# Reading an antibody interface with an Agenet domain

The binder covers a surface made mostly of β-strands on an Agenet domain-containing protein from Actinomycetes. Valines, threonines and tryptophans lie beside an exposed stretch of backbone, with charged residues around them.

Target sequence: MGNVVWLRPPEEEGPAPGRACLVHSEDEWWEGTVVWEEARRADGLWWGTVTYRKGGWVLTEVHSQHDLRAR

Starting antibody Fv: VH: QVQLVQSGAEVKKPGASVKVSCKASGYTFTDYLINWVRQATGQGLEWMGWMNIKYPGRGYAQKFQGRVTMTRNTSISTAYMELSSLRSEDTAVYYCARNGQDSPRRIRHDMDVWGQGTTVTVSS VL: QSVLTQPPSVSAAPGQKVTISCSGSSSNIGSSNVYWYQQLPGTAPKLLIYSNNKRASGIPDRFSGSKSGTSATLGITGLQTGDEADYYCGTVEIGRIPYWVFGGGTKLTVL

Structure prediction before any mutation:
């Protein structure tokens, strides 16, 4: 089994500036901030818009919960 | 041609609310994020927040938390920003602007298309 | 007070070159991409430069951008009277939460 720790959306809903996370991108885990979509998509997953620093670069990407972990 | 066209000027009293609209054309509205940015007379630009259009998700600047609501109606390609409990300091031109992007999943931080602006005046 | 510092104004003659500076900190320019916007009088901002040094579509190559350390620079060569405008730098502040910040703006006069 995996060592997956899901970063779950808060029970109390509402827009927030962002939540601390680790994001999986390009075979590495990076520190970032996620703003979750307000409902699960048709695939049953939570997706979010993630801003993170990859070395000296800042990127904003759309990722599912599978790419995200608590930090 | 890619355009964002905003609703007309508004005059409001302190304590009221204002709702500004931003209609997109010439591109697939649901593929891009929309930001709201304001500019008081003779001042710089101030970011208020952003919204994902296809799968609603929002991020508001802390300064506006609790007073701003960003929504959209995809059937008419229109984004909205509502600001409540208005004060004289909220007098400004309000812009909508979309983010540039390198791909559907990689969003740039620049704002590559801007609406023409909506003047909101808050006075007694 | 804007988070990013720009000179309030700059000026030069037609055909000359001008640079506009944008000073920030390690939490913004030092760790994030910089963008430049032109705002002609009475109009909305227009994107000039994105990702530090890349020109937006339709922007002539006499506009250039660069970034070093915690500062960024917009360069304009071959100045034309149509370049008279306010110029803003912008970036994302990457701290505990990300947010967009702009410079205070620089008024360019072409004399």
């Amino acid at each position: 089994m995996g060592n997956v720790v899901w970063l779950r959306p808060p029970e109390e809903e509402g827009p927030a500036p962002g939540r601390a996370c680790l994001v999986h991108s390009e075979d590495e885990w990076w520190e970032g901030t996620v703003v979750w979509e307000e409902a699960r998509r048709a695939d049953g997953l939570w997706w979010g818009t993630v801003t993170y620093r990859k070395g000296g670069w800042v990127l904003t990407e759309v990722h599912s919960q599978h790419d995200l972990r608590a930090r | 041609q890619v355009q964002l066209v905003q609703s007309g000027a508004e005059v409001k009293k302190p304590g009221a609310s204002v709702k500004v609209s931003c209609k997109a054309s010439g591109y697939t509205f649901t593929d891009y994020l929309i930001n709201w940015v304001r500019q008081a007379t003779g001042q710089g630009l101030e970011w208020m927040g952003w919204m994902n259009i296809k799968y609603p998700g929002r991020g508001y600047a802390q300064k506006f938390q609790g007073r701003v609501t960003m929504t959209r109606n995809t059937s008419i390609s229109t984004a909205y920003m509502e600001l409540s409990s208005l004060r004289s300091e909220d007098t400004a031109v309000y812009y909508c602007a979309r983010n540039g992007q390198d791909s559907p999943r990689r969003i740039r931080h620049d704002m590559d298309v801007w609406g023409q602006g909506t003047t909101v005046t808050v006075s007694s | 007070q804007s988070v990013l510092t720009q000179p309030p104004s700059v000026s030069a003659a037609p055909g000359q070159k001008v640079t506009i500076s944008c000073s920030g900190s390690s939490s913004n320019i030092g760790s994030s991409n910089v963008y430049w916007y032109q705002q002609l009088p009475g109009t909305a901002p227009k994107l000039l430069i994105y990702s530090n040094n890349k020109r937006a579509s339709g922007i002539p190559d006499r506009f250039s951008g660069s970034k070093s350390g915690t500062s960024a620079t917009l360069g304009i060569t071959g100045l034309q009277t149509g370049d008279e405008a306010d110029y803003y730098c912008g970036t994302v502040e990457i701290g505990r939460i990300p947010y967009w910040v702009f410079g205070g703006g620089t008024k360019l006069t072409v004399l």

H: and L: mark the binder's heavy and light chains, each numbered sequentially, and target residues have no prefix. All structures and outcomes here are computed rather than measured, so real binding may differ. Each design is made from the running best, initially the starting antibody, and compared with it.

## Design 1: What does L:N33V do?

Prediction: Affinity is about the same, and the running best stands. In CDR-L1, asparagine grazes W57 and V58. Valine rests against W57, but that nonpolar contact brings no evident gain.

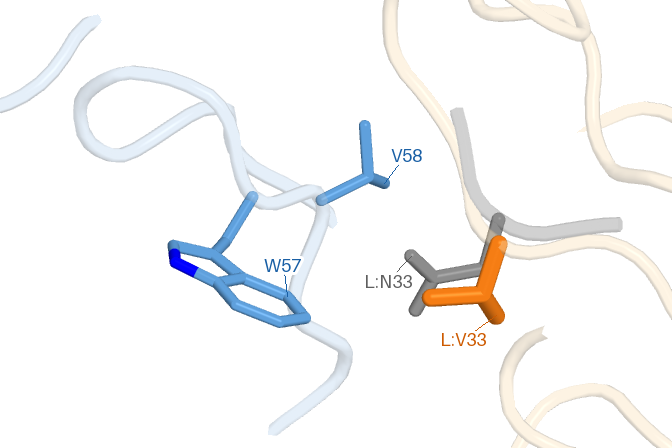
L:N33V near W57 and V58, with the old side chain gray, the new one orange and target residues blue. Dashes in these pictures mark polar contacts in a single prediction; the text goes by what most predictions agree on, which may be fewer bonds.

## Design 2: How does H:R105D fare?

Prediction: Binding is expected to weaken, so arginine stays. This CDR-H3 residue pairs its backbone with that of V62, and the aspartate variant cannot be placed reliably. Charge reversal may be unfavorable near acidic E61.

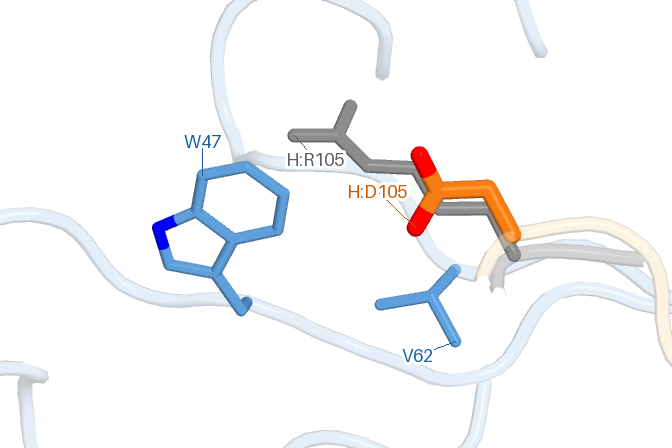
H:R105D beside W47 and V62.

## Design 3: What follows from H:G57K/H:R106Y?

Prediction: The pair is predicted to impair binding and is dropped. H:G57 in CDR-H2 skims W36, E37 and E38, while H:R106 in CDR-H3 forms salt bridges with E26 and E61. The variant's pose is uncertain. Tyrosine cannot supply those bridges, though either replacement could be responsible.

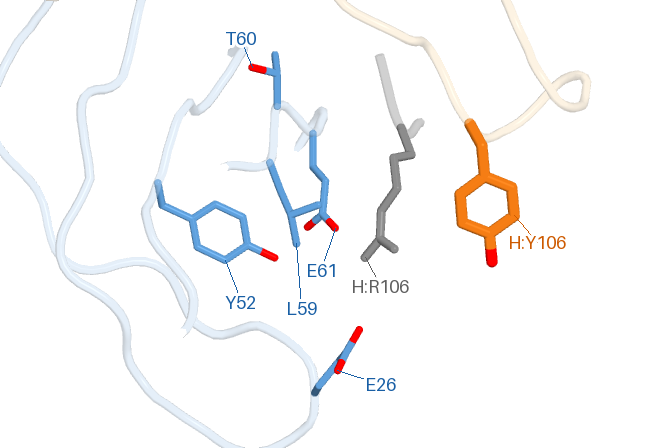
H:R106Y, laid onto the earlier pose, near E26 and E61.

## Design 4: Does H:P56L/H:R105K change binding?

Prediction: Affinity holds level, and neither replacement is kept. In CDR-H2, leucine trades proline's backbone hydrogen bond with E38 for packing against it. Lysine retains the positive charge and backbone pairing with V62, and lies against V62 and H63.

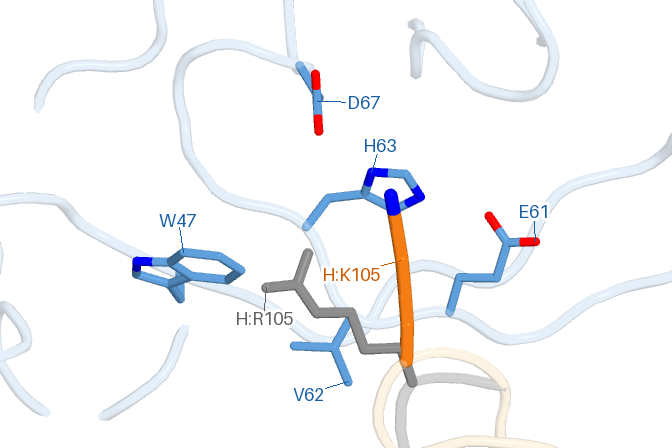
H:R105K among target residues W47, V62 and H63.

## Design 5: What about L:N33Q/L:R96T?

Prediction: This design is predicted to bind more tightly and becomes the running best. Glutamine, longer than asparagine, meets W57 and hydrogen-bonds to the V58 backbone. In CDR-L3, arginine only brushes T33, and threonine brushes G18 and T33. The contacts suggest glutamine's reach matters, but its effect is not isolated.

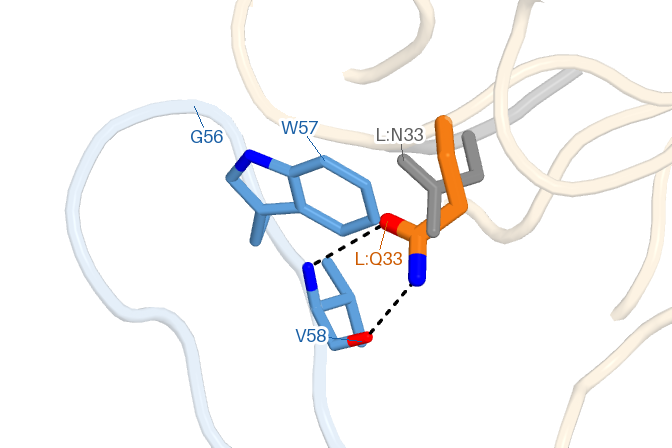
L:N33Q beside G56, W57 and V58.

## Design 6: What does H:P104I do?

Prediction: Binding is essentially unchanged, so proline stays. Either residue at this CDR-H3 position makes only glancing contact with V62. A new hydrogen bond from the L:S27 backbone to R53 brings no apparent benefit.

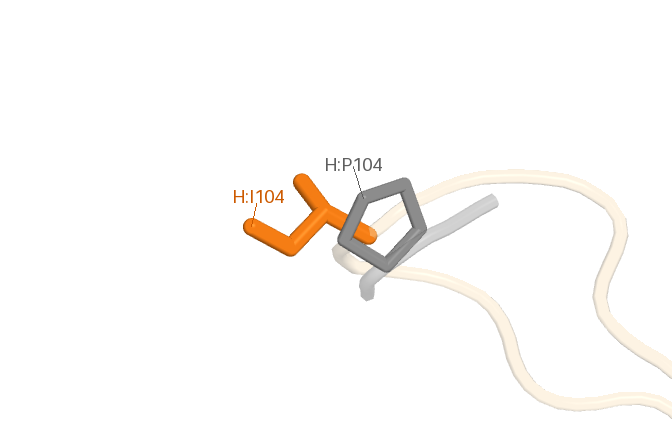
H:P104I, with no target residue close enough to draw.

## Design 7: How does H:R106Y/L:S32Y fare?

Prediction: Computed affinity decreases sharply, and the pair is discarded. Beforehand, H:R106 bridges to E26 and E61 and lies along L59 and E61, while L:S32 in CDR-L1 contacts V58. Afterwards, no dependable pose emerges. Lost charge pairing is a plausible cause, and crowding near V58 may contribute.

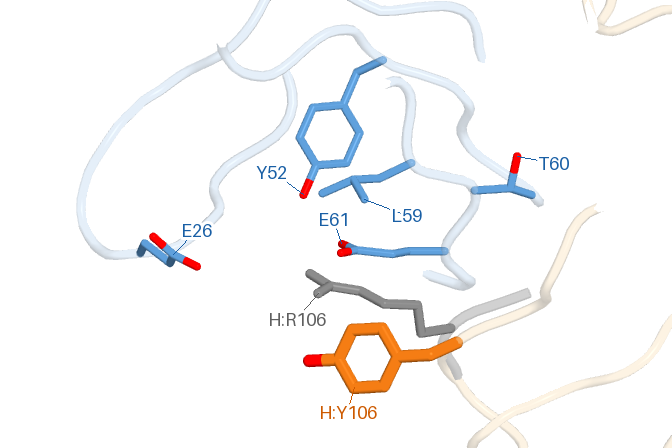
H:R106Y near E26, L59 and E61.

## Design 8: What follows from L:Q33Y?

Prediction: The variant is predicted to bind more weakly, so glutamine stays. Tyrosine still meets W57 but loses the hydrogen bond to V58. L:S31 gains backbone pairing with V58, yet packing disappears between H:H109 and T60 and between L:S51 and W57. The bulky ring may unsettle its neighbors.

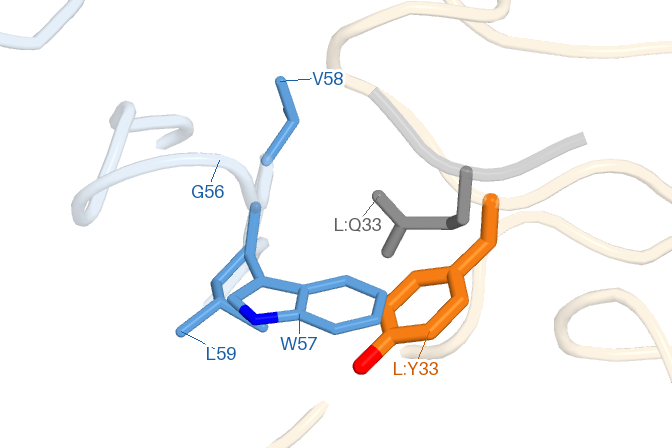
L:Q33Y beside W57 and V58.

## Design 9: Does H:R58I/H:R105L change binding?

Prediction: The pair is expected to impair binding severely, and both arginines stay. H:R58 in CDR-H2 contacts P15 and forms a salt bridge with E38, while H:R105 rests on W47 and pairs with V62. The variant has no reliable placement. Removing positive charge near glutamates may explain this, without singling out either position.

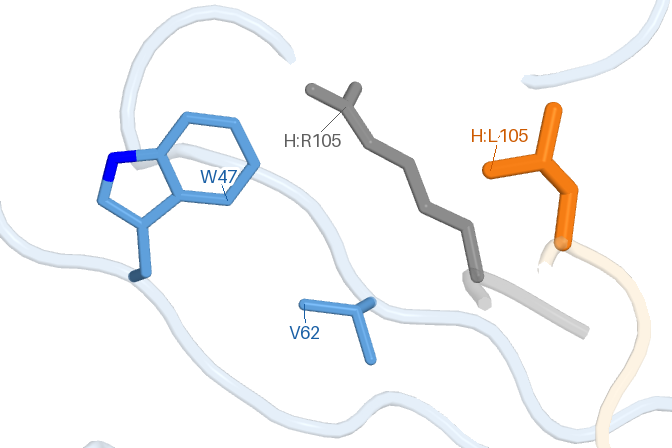
H:R105L, laid onto the earlier pose, beside W47 and V62.

## Design 10: What about L:I94Y?

Prediction: Affinity hardly moves, and isoleucine remains. In CDR-L3, it contacts T51 and V58. Tyrosine also reaches Y52 and R53 and hydrogen-bonds to the T51 backbone, so added contacts need not raise predicted affinity.

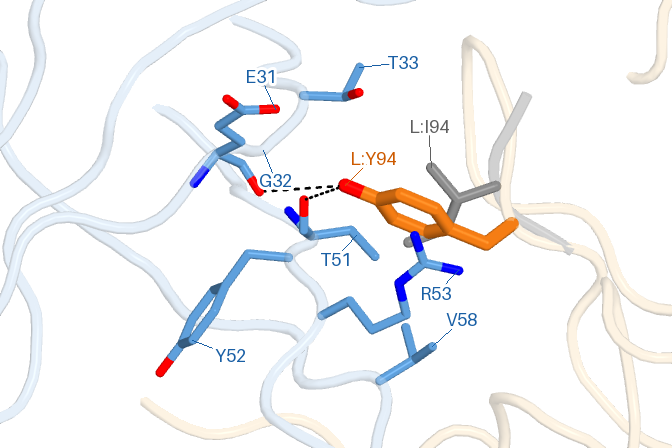
L:I94Y among T51, Y52, R53 and V58.

## Design 11: What does L:I97L do?

Prediction: Binding is comparable, and the running best stands. This CDR-L3 side chain shifts from P17 to G18, while L:I94 loses its packing against T51. The similar nonpolar shapes seem interchangeable here.

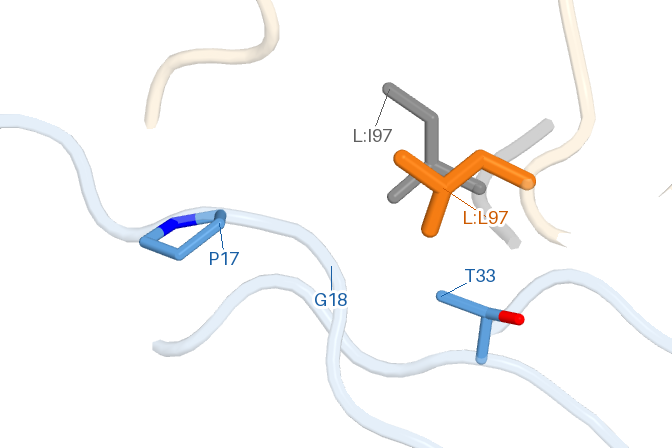
L:I97L near P17, G18 and T33.

## Design 12: How does H:R106I/L:Q33N fare?

Prediction: Modelled affinity decreases greatly, and neither replacement is kept. The pose becomes uncertain. Isoleucine cannot form arginine's salt bridges to E26 and E61, and asparagine probably falls short of glutamine's hold on W57 and V58. Both losses may count.

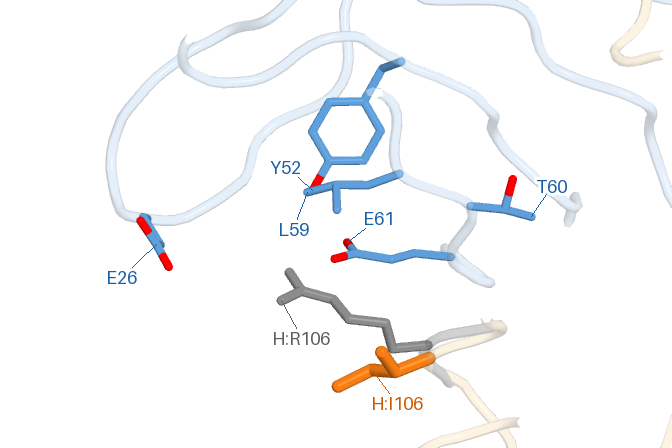
H:R106I near E26, L59 and E61.

## Design 13: What follows from H:H109L?

Prediction: This design is predicted to bind far more weakly, so histidine stays. In CDR-H3, it sits against V58 and T60 and hydrogen-bonds to T60. With leucine, the binder finds no trustworthy pose, suggesting that nonpolar bulk cannot substitute for the polar ring.

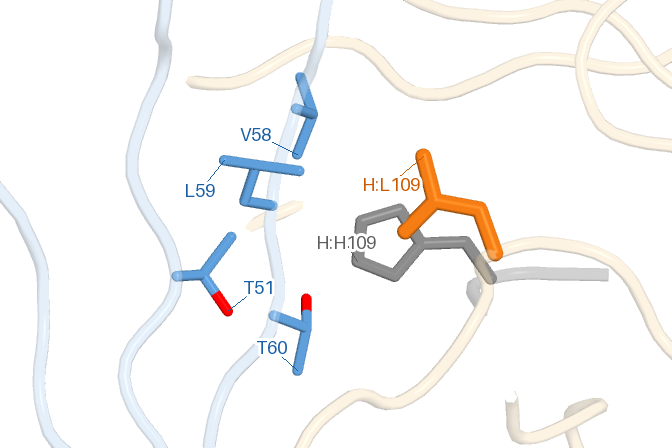
H:H109L beside V58, L59 and T60.

## Design 14: Does H:N52Q change binding?

Prediction: Computed affinity increases, giving a new running best. In CDR-H2, asparagine scarcely reaches E37 and T49, whereas glutamine hydrogen-bonds to both. The extra methylene apparently brings the amide into range, outweighing the lost packing of H:R58 against P15.

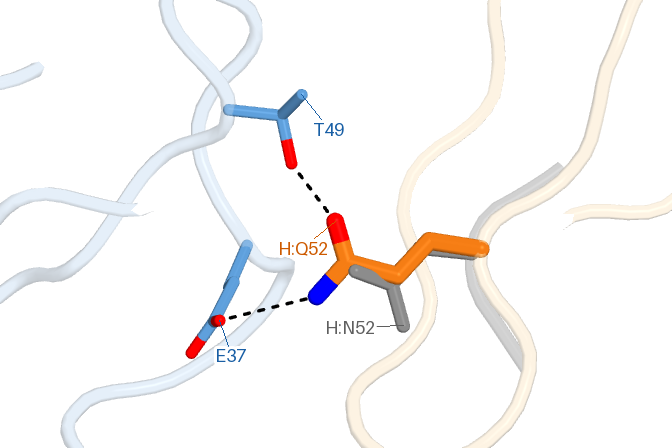
H:N52Q beside E37 and T49.

## Design 15: What about L:P98A?

Prediction: The replacement is predicted to improve binding and is carried forward. Both residues contact T51 from CDR-L3, but L:I94 now meets T33, L:T96 settles against G18, and the L:S27 backbone hydrogen-bonds to R53. L:K67 loses its bond to the G56 backbone. Removing proline's constraint may let the loop fit better.

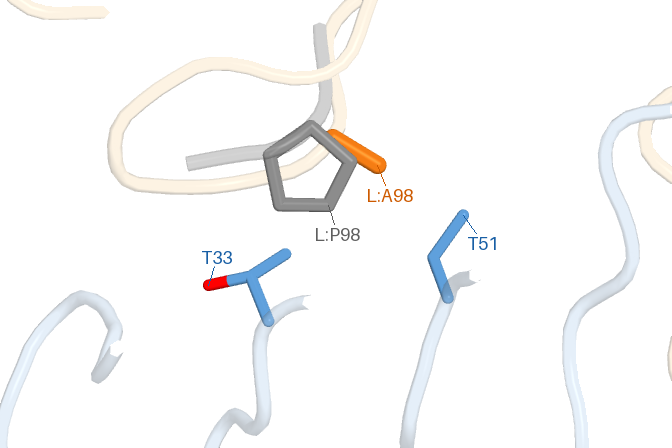
L:P98A near T33 and T51.

## Design 16: What does L:I94E do?

Prediction: Expected affinity decreases, so isoleucine stays. It touches T33, T51, Y52, R53 and V58, of which glutamate retains only T51 and V58. The backbone hydrogen bond to T33 passes from L:T96 to L:G95, and H:Y60 gains contact with P15. A charged group probably suits this packing site poorly.

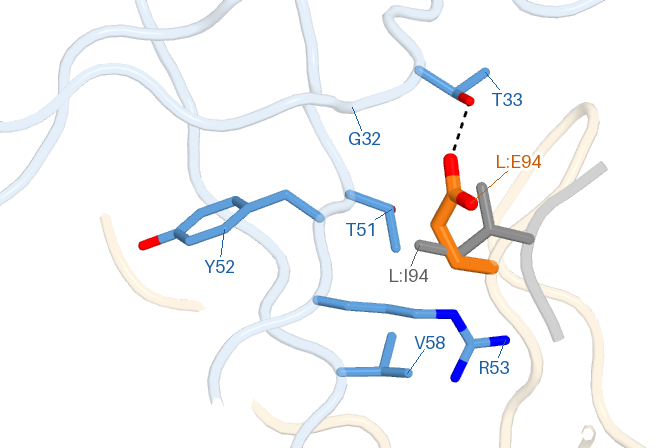
L:I94E among T33, T51, Y52, R53 and V58.

## Design 17: How does L:S32N/L:N52F fare?

Prediction: Binding stays much the same, and the pair is not kept. L:N32 preserves serine's V58 contact and hydrogen-bonds to R53. In CDR-L2, asparagine's faint touch on W57 gives way to a phenylalanine without a steady partner. H:Q52 gains packing against E37, but L:Q33 loses its V58 bond and L:S51 its W57 contact. Gains and losses may cancel.

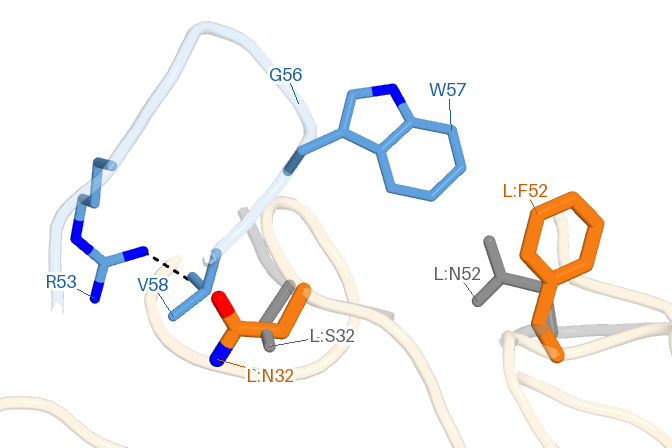
L:S32N/L:N52F near R53, W57 and V58.

## Design 18: What follows from H:G57A/L:S31G?

Prediction: The pair is predicted to improve binding and becomes the running best. Alanine extends glycine's light contact with W36 to V35, E37 and E38. In CDR-L1, serine packs against and hydrogen-bonds to R53, whereas glycine bonds to it through the backbone. These modest shifts do not clearly explain the gain, and neither replacement is tested alone.

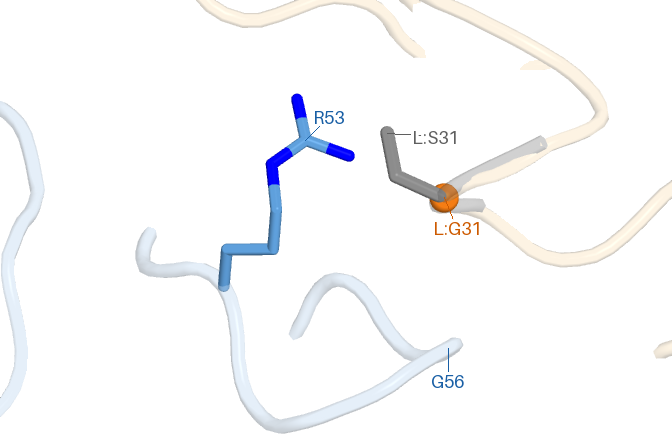
L:S31G near R53 and G56.

## The overall best

Design 18 is the overall best and is predicted to bind far more tightly than the start, with a confidently modelled interface. It carries H:N52Q/H:G57A/L:S31G/L:N33Q/L:R96T/L:P98A.

Final sequence: VH: QVQLVQSGAEVKKPGASVKVSCKASGYTFTDYLINWVRQATGQGLEWMGWMQIKYPARGYAQKFQGRVTMTRNTSISTAYMELSSLRSEDTAVYYCARNGQDSPRRIRHDMDVWGQGTTVTVSS VL: QSVLTQPPSVSAAPGQKVTISCSGSSSNIGGSQVYWYQQLPGTAPKLLIYSNNKRASGIPDRFSGSKSGTSATLGITGLQTGDEADYYCGTVEIGTIAYWVFGGGTKLTVL

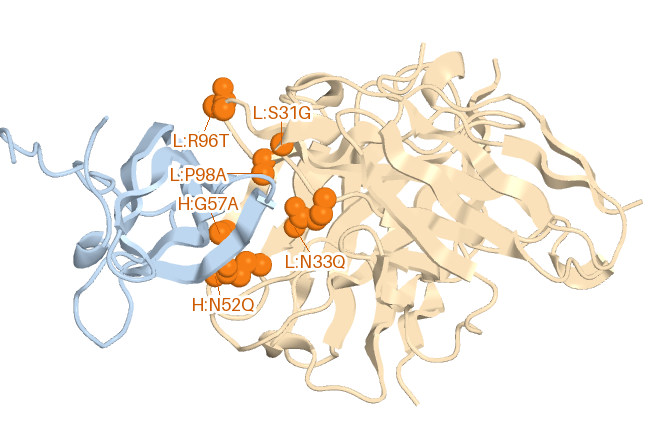
The final complex, with the target pale blue, the binder pale orange and side chains that differ from the start as orange spheres.

## What this target wants from a binder

The predictions favor a CDR-H3 that pairs with the target's strand, joining the backbones of H:R105 and H:I107 to V62 and T60. They favor histidine at H:109 for bonding to T60, and apparently a positive side chain at H:105. H:R106 and H:R58 complement the target's glutamates, although the evidence for keeping them comes from paired replacements.

Glutamine suits H:52, where it reaches E37 and T49, and L:33, where it reaches W57 and the V58 backbone. Uncharged packing suits L:94, and alanine is preferred to proline at L:98. Small residues at H:57 and L:31 are favored together. H:W50 and H:Y55 supply aromatic packing, but no alternatives are tested.

The predictions argue against acidic residues at H:105 or L:94, leucine at H:109, tyrosine at L:33, and combinations that remove the salt-bridging arginines.